A site that mixes clustered negative charge with exposed nonpolar side chains poses a chemical problem: a binder must displace water from both kinds of surface and compensate for the solvation that the charges lose. The target here, a tyrosine specific protein phosphatases domain-containing protein from Rhodospirillales, presented such a site to a nanobody, across an aspartate-rich helix and nearby loops. All structures and binding effects described below were computed, and none was measured.

Target sequence: MNESRPSALLHGSKNFRAVLPYQAADGRHLRSNILFRSGELSRLTETDLHVITQLNIKLICDLRTGREQSEFVSRWPEIANTKRLDLPNRDESDAGPHKIFELMKRHPGETGGLLAMDMLYRRKPKAFAKSLQMLFAALLQGDALPLLVHCHAGKDRTGFVVAMLLAAAGISRDDIIDDYIMSAHYFQAEHEAQNLAAWAKRSFGHEMHTDSTRPMVDTKRDYLEASLQEIDRGWGGVQAYLREAVGLTEADQTALQALLLL

Starting nanobody: QVQLVESGGGLVQAGGSLRLSCAASGFGIIIINMHWYRQAPGKEREWVAAIIAASGNAHYADSVKGRFTISRDNAKNTVYLQMNSLKPEDTAVYYCNVRALTEEGRMKKYWGQGTQVTVSS

Backbone model:
């Protein structure tokens, strides 16, 4: 396989990429072109639809809120035999955004944005435990690979879920963080900060300055580390989290690894 | 087959500057990410900086932000670490780490031998 070049695969979706074939702890490698991740899919071009058809994606996992799904209706090839899994993201739609905006009001500027991102990421392990359980169950039922996971930007919600998929496969924390950081390649921070501010005002009525939204559109190692640290604090490590909060048994994990690794 | 050659280390007075280089050679790899790590005597190896080869996006540990700059020259498969305003606590062996995709379609990590940086007070 030739190297995957960012943004060259799709014109109408940002942050679209194949997860690279990282080595697992047992010496096997993640299969090439088996896990994909992206931002939202509402602006896919006809050329993009042809590219997606060639990838033969069997399962698409949408992590967006109902509001996001209504505002940015996904395009997808009609002839594709793709199952859809719309996972509820209750924390992001119900409690998370309003608490984030309140925090940013108390701490204007960059500091507020950084604190907001820390809060957002520390909440993800609990917020996504059920979604991960459902995703792993779907994968284990079969005919679910290749998988595409996406949210709006393909960075935060997708970043956490892909990190947990890689952790379940036995990929090291260093490589998980490297995969997450690749999102930094796909965004112009100034435009994205303005887009986020406009979206927050439109969707929730909150006024946000771009100094505050800039950290929220940045990709920083510390952000995903905050989720991993919360997992360490709350469960003692990612394998315990996957077992206890997500419900991935040892037998399930072995079966999943047989699907993902070579 | 894949070889990393680090250079640019040495002895420098506090407040001074050094520029480290790490040249990757070998056939059949595509460099994805390049990192610098360091290890002070009696301490664990710590991450310093990273750069995404394709985009040039750089990331830094808090302890070096504003003083160190990572850059790369993709034509030469070389990563650089410009170290300014050096402090005695920057004294360490600095290691280059390259993460690359092989011809077999696998990700592998490669380590250099290390180059000593000593900052005198």
């Amino acid at each position: 396989m030739n190297e995957s070049r960012p943004s060259a695969l799709l014109h109408g979706s940002k942050n679209f990429r194949a997860v690279l074939p990282y080595q697992a702890a047992d010496g096997r490698h993640l299969r090439s072109n088996i896990l994909f991740r992206s931002g939202e899919l509402s602006r896919l071009t006809e050329t993009d639809l042809h590219v997606i058809t060639q990838l033969n994606i069997k399962l698409i996992c949408d992590l967006r809120t109902g509001r996001e799904q209504s505002e940015f209706v996904s395009r997808w090839p009609e002839i594709a035999n793709t199952k859809r899994l719309d996972l509820p993201n209750r924390d992001e739609s119900d409690a998370g955004p309003h608490k984030i905006f309140e925090l940013m009001k108390r701490h204007p500027g960059e500091t507020g944005g950084l604190l907001a991102m820390d809060m957002l990421y520390r909440r993800k392990p609990k917020a996504f435990a059920k979604s991960l359980q459902m995703l792993f169950a779907a994968l284990l039922q079969g005919d679910a690979l290749p998988l595409l996971v996406h949210c709006h930007a393909g960075k935060d919600r997708t970043g956490f879920v892909v990190a947990m998929l890689l952790a379940a496969a036995g990929i090291s924390r260093d490589d998980i963080i490297d995969d997450y950081i690749m999102s930094a390649h796909y965004f112009q921070a100034e435009h994205e900060a303005q887009n986020l501010a406009a979206w927050a005002k439109r969707s929730f009525g909150h006024e946000m300055h771009t100094d505050s939204t800039r950290p929220m559109v940045d990709t920083k190692r510390d952000y995903l580390e905050a989720s991993l640290q919360e997992i360490d604090r709350g469960w003692g490590g990612v394998q315990a989290y996957l077992r206890e909060a997500v419900g991935l048994t040892e037998a399930d994990q072995t079966a999943l690894q047989a699907l993902l690794l070579l | 087959q894949v070889q990393l050659v680090e250079s640019g280390g040495g002895l420098v007075q506090a407040g001074g500057s050094l520029r480290l280089s790490c040249a990757a050679s070998g056939f059949g790899i595509i460099i994805i990410n390049m990192h610098w790590y360091r290890q002070a005597p009696g301490k664990e190896r710590e991450w310093v900086a990273a750069i995404i080869a394709a985009s040039g996006n750089a990331h830094y540990a808090d302890s070096v932000k504003g003083r160190f700059t990572i850059s790369r020259d993709n034509a030469k498969n070389t990563v650089y670490l410009q170290m300014n305003s050096l402090k005695p606590e920057d004294t360490a062996v600095y290691y280059c780490n390259v993460r690359a995709l092989t011809e077999e379609g696998r990700m592998k990590k490669y380590w250099g031998q290390g180059t000593q940086v000593t900052v005198s007070s």

Residues are numbered sequentially along each chain, not by an antibody scheme. Each trial edited the working design, meaning the best design so far, and was compared with it.

## Trial 1: positions 32, 55 and 101

The combination p.Ile32Leu + p.Ser55Pro + p.Leu101Phe was predicted to weaken binding greatly and was discarded. Originally, binder Ile32 and Leu101 rested against target Leu20 and Pro21, respectively, and binder Ser55 hydrogen-bonded to target His185. The variant could not be placed reliably, so its contacts offered no explanation.

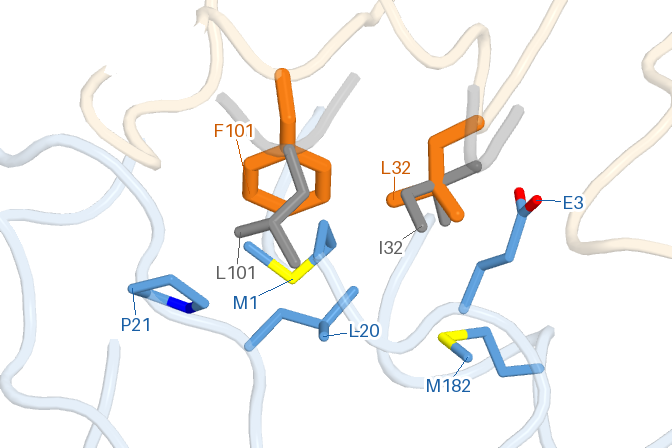
The edits p.Leu101Phe and p.Ile32Leu near target Leu20, Pro21 and Met182, with old side chains in gray, new ones in orange and target residues in blue. The close-ups each come from a single predicted structure, whose polar contacts are dashed; only those that persist from model to model count as bonds in the text.

## Trial 2: positions 32, 33 and 105

With p.Ile32Val + p.Asn33Asp + p.Gly105Pro, the nanobody was predicted to bind far worse, and the starting design stood. Binder Asn33 had hydrogen-bonded to target Asp178, which an aspartate might instead repel. No dependable binding geometry emerged, however, and the other edits could also have contributed.

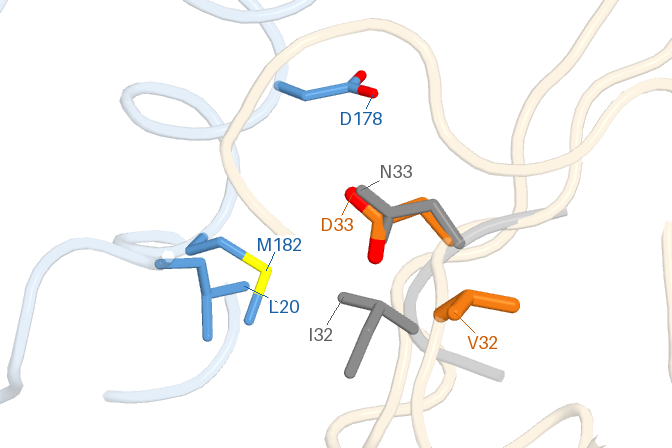
The edits p.Ile32Val and p.Asn33Asp, overlaid on the earlier pose beside target Leu20, Asp178 and Met182.

## Trial 3: positions 30, 55 and 109

Introducing p.Ile30Val + p.Ser55Arg + p.Lys109Pro was predicted to weaken binding sharply, and none was kept. Proline removed the charge with which binder Lys109 had paired with target Asp175, and may have distorted CDR3. Because the variant's placement was uncertain, the cause remained unresolved.

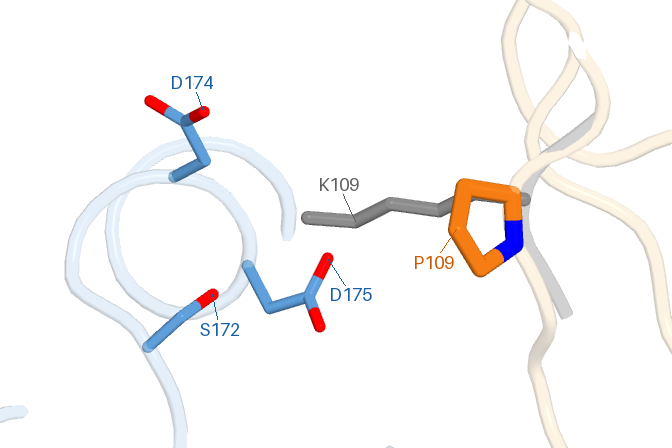
The edit p.Lys109Pro, overlaid on the earlier pose beside target Ser172, Asp174 and Asp175.

## Trial 4: position 106

The single edit p.Arg106Phe was predicted to strengthen binding and entered the working design. In CDR3, arginine had lain against target His29, whereas phenylalanine reached both His29 and Pro21. A flat, nonpolar ring plausibly suited these two cyclic side chains better than a flexible cation did. Elsewhere, binder Ile30 gained contact with target Ser4.

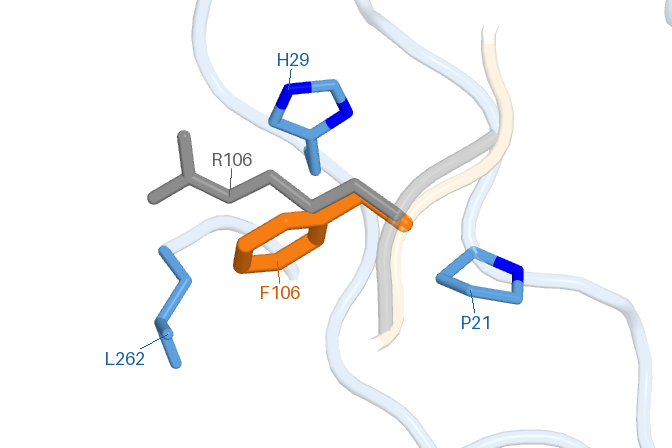
The edit p.Arg106Phe beside target Pro21, His29 and Leu262.

## Trial 5: positions 33, 57 and 103

The variant p.Asn33Ile + p.Asn57Asp + p.Glu103Ser was predicted to bind better, and all three edits were carried forward. In CDR1, residue 33 exchanged its hydrogen bond to target Asp178 for packing against Asp178 and Met182. In CDR2, residue 57 shifted from target Ala184 to His185, forming a hydrogen bond to its backbone. Binder residue 103 had no persistent contact before or after, and Ile30 lost its contact with target Ser4. The new packing and hydrogen bond may both have helped, but their contributions were not separated.

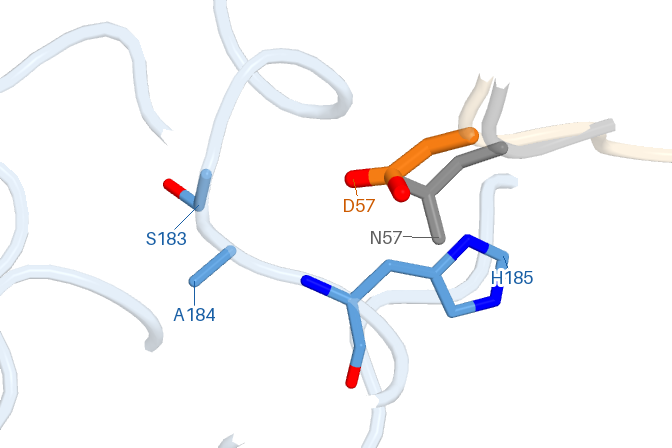
The edit p.Asn57Asp beside target Ser183, Ala184 and His185.

## Trial 6: position 55

On its own, p.Ser55Ala was predicted to weaken binding and was dropped. Binder Ser55 had no stable contact in the working design, while alanine lay against target His185 and binder Asp57 gained contact with target Ala184. These added contacts did not explain the loss.

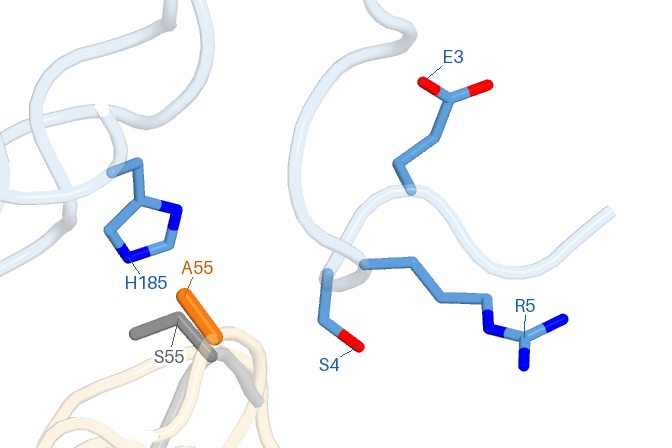
The edit p.Ser55Ala with target Glu3, Ser4, Arg5 and His185.

## Trial 7: positions 50, 54 and 99

After p.Ala50Lys + p.Ala54Leu + p.Arg99Ser, the nanobody was predicted to bind far worse, leaving the working design unchanged. Arg99 in CDR3 had formed salt bridges with target Asp175 and Asp178, whereas serine only grazed Asp178. In CDR2, Lys50 now pressed against target Ile181, and Leu54 against target Ser4 and Arg5. Lost charge pairing probably outweighed this packing, although the edits were not tested separately.

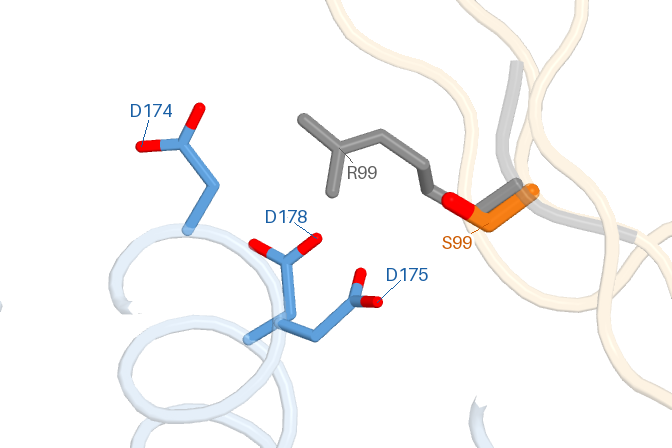
The edit p.Arg99Ser facing target Asp174, Asp175 and Asp178.

## Trial 8: position 106

The edit p.Phe106Leu was predicted to weaken binding, so phenylalanine stayed. Leucine retained contact with target His29 but lost Pro21, recalling the original arginine. Nonpolar character alone thus appeared insufficient, and the breadth to span both residues probably mattered.

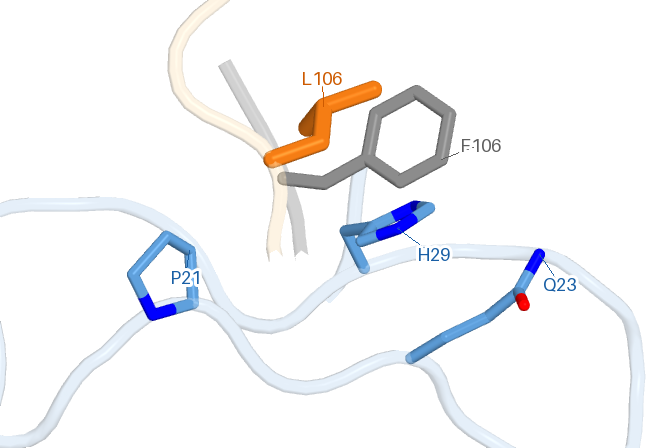
The edit p.Phe106Leu beside target Pro21, Gln23 and His29.

## Trial 9: positions 32, 101 and 106

A nanobody carrying p.Ile32Leu + p.Leu101Ile + p.Phe106Tyr was predicted to bind much worse and was set aside. Binder residue 32 lost target Met182 and scarcely reached Leu20, while binder residue 101 moved from target Pro21 to Pro6. Tyr106 preserved the contacts of phenylalanine. Altered branching at positions 32 and 101 may have spoiled the fit, though a cost from the tyrosine hydroxyl could not be excluded.

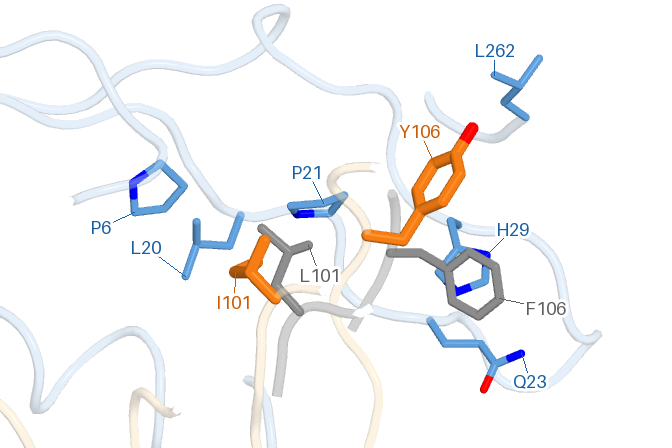
The edits p.Phe106Tyr and p.Leu101Ile near target Pro6, Leu20, Pro21 and His29.

## Trial 10: positions 32, 54 and 105

Together, p.Ile32Trp + p.Ala54Leu + p.Gly105Tyr were predicted to weaken binding greatly and were not retained. Binder Trp32 kept contact with target Leu20 but exchanged Met182 for Arg5 and Pro6, and binder Ile52 lost target Ile181. The new Leu54 and Tyr105 made only glancing contacts. The added bulk may have shifted the nanobody away from the helix.

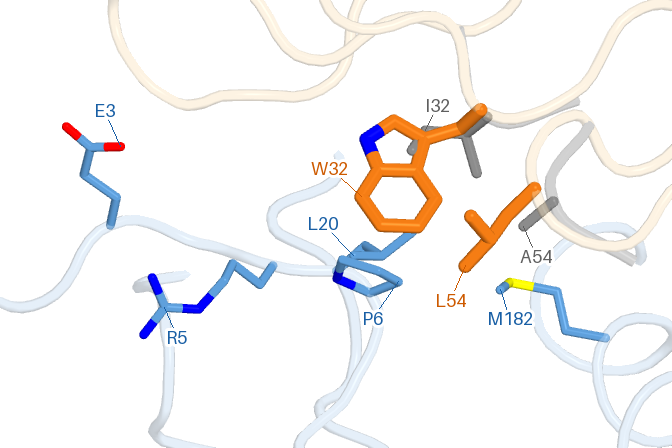
The edits p.Ile32Trp and p.Ala54Leu near target Arg5, Pro6, Leu20 and Met182.

## Trial 11: positions 30, 58 and 99

The combination p.Ile30Glu + p.Ala58Thr + p.Arg99Lys was predicted to strengthen binding and joined the working design. Binder residue 30, previously without a lasting contact, formed a salt bridge with target Arg5. Binder Lys99 preserved the bridges to target Asp175 and Asp178 and also engaged Asp174, through a salt bridge and a hydrogen bond to its backbone. Binder Lys109 now paired with Asp174 too. The new Thr58 made no persistent contact, and binder Ile33 moved from target Met182 to Ile181. Fuller charge pairing was the likely benefit, but no single edit could be credited.

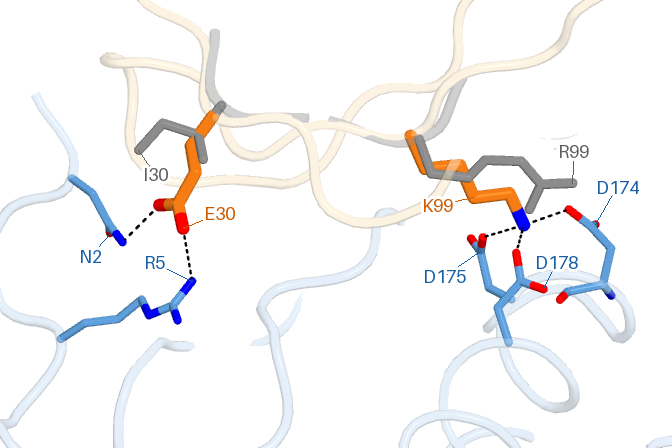
The edits p.Arg99Lys and p.Ile30Glu with target Arg5, Asp174, Asp175 and Asp178.

## Trial 12: position 59

With p.His59Tyr, the design was predicted to bind worse, and histidine was kept. Both side chains at this CDR2 position lay against target Ile181, and tyrosine added a hydrogen bond to its backbone. The contacts therefore left the decline unexplained.

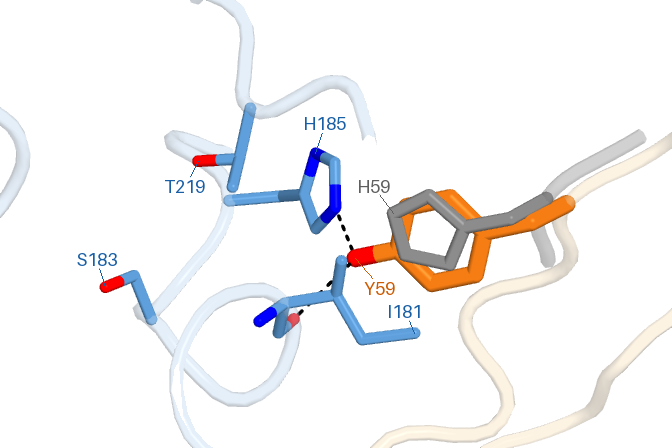
The edit p.His59Tyr near target Ile181, Ser183, His185 and Thr219.

## Trial 13: positions 33, 35 and 52

The edits p.Ile33Tyr + p.His35Pro + p.Ile52Val were predicted to weaken binding severely and were discarded. Proline abolished the hydrogen bond from binder His35 to target Asp178, although Tyr33 supplied another. Binder residues 33 and 52 both lost target Ile181. Unedited binder residues suffered as well: Glu30 lost target Arg5, Ile32 lost target Leu20, and Lys99 lost its bond to the backbone of target Asp174. Such scattered losses suggested a broad disturbance, perhaps from proline straining the binder's backbone.

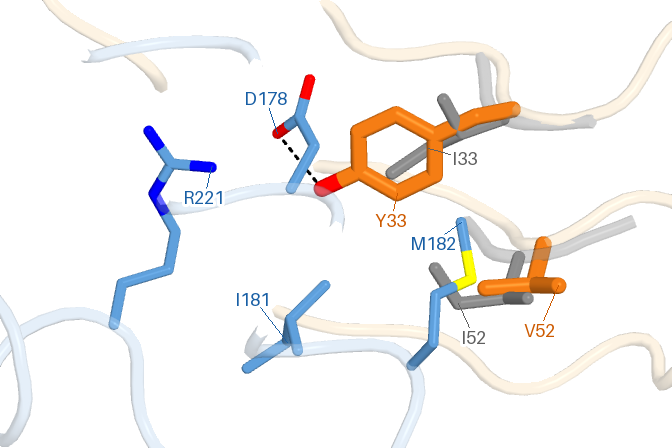
The edits p.Ile33Tyr and p.Ile52Val beside target Asp178, Ile181 and Met182.

## Trial 14: position 101

The variant p.Leu101Tyr was predicted to bind about as well as the working design, which kept leucine. Tyrosine maintained contact with target Pro21 and also reached Arg5. This CDR3 position apparently had room for a ring but gained little from it.

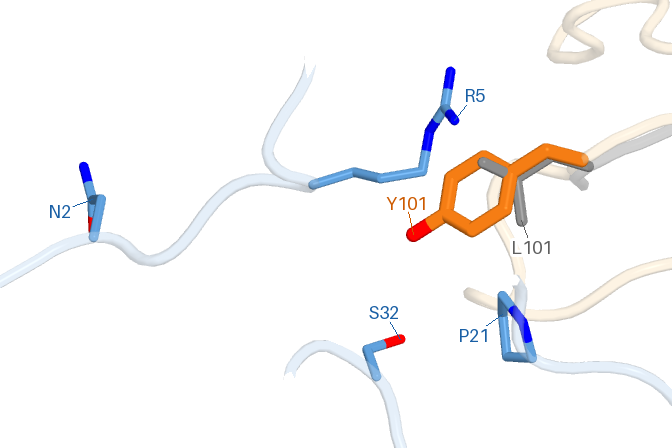
The edit p.Leu101Tyr near target Asn2, Arg5, Pro21 and Ser32.

## The resulting design

The best design was that of trial 11, carrying p.Ile30Glu + p.Asn33Ile + p.Asn57Asp + p.Ala58Thr + p.Arg99Lys + p.Glu103Ser + p.Arg106Phe. It was predicted to bind far better than the starting nanobody, and its interface was modelled with confidence.

Final sequence: QVQLVESGGGLVQAGGSLRLSCAASGFGIEIIIMHWYRQAPGKEREWVAAIIAASGDTHYADSVKGRFTISRDNAKNTVYLQMNSLKPEDTAVYYCNVKALTSEGFMKKYWGQGTQVTVSS

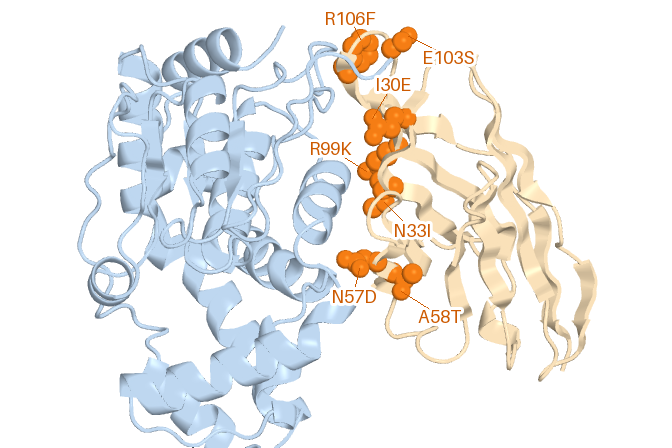
The final complex, with the target in pale blue, the binder in pale orange and side chains that differ from the start as orange spheres.

The predictions favored a binder that met the target's Asp174, Asp175 and Asp178 with lysines at 99 and 109, supported by a hydrogen bond from binder His35, and met target Arg5 with glutamate at 30. Isoleucines at binder positions 32, 33 and 52 covered target Leu20, Ile181 and Met182, while binder Ser55 and Asp57 lay against target His185. Around target Pro21, the favored arrangement combined leucine or tyrosine at 101, the unedited Met107 with its backbone hydrogen bond, and phenylalanine at 106, the only gain traced to a single edit.

The predictions disfavored leucine or arginine at binder position 106, alanine at 55 and tyrosine at 59. Less certainly, since the edits came in groups, they argued against removing positive charge at 99 or 109, placing an acid at 33, reshaping Ile32 or introducing proline into the binding loops.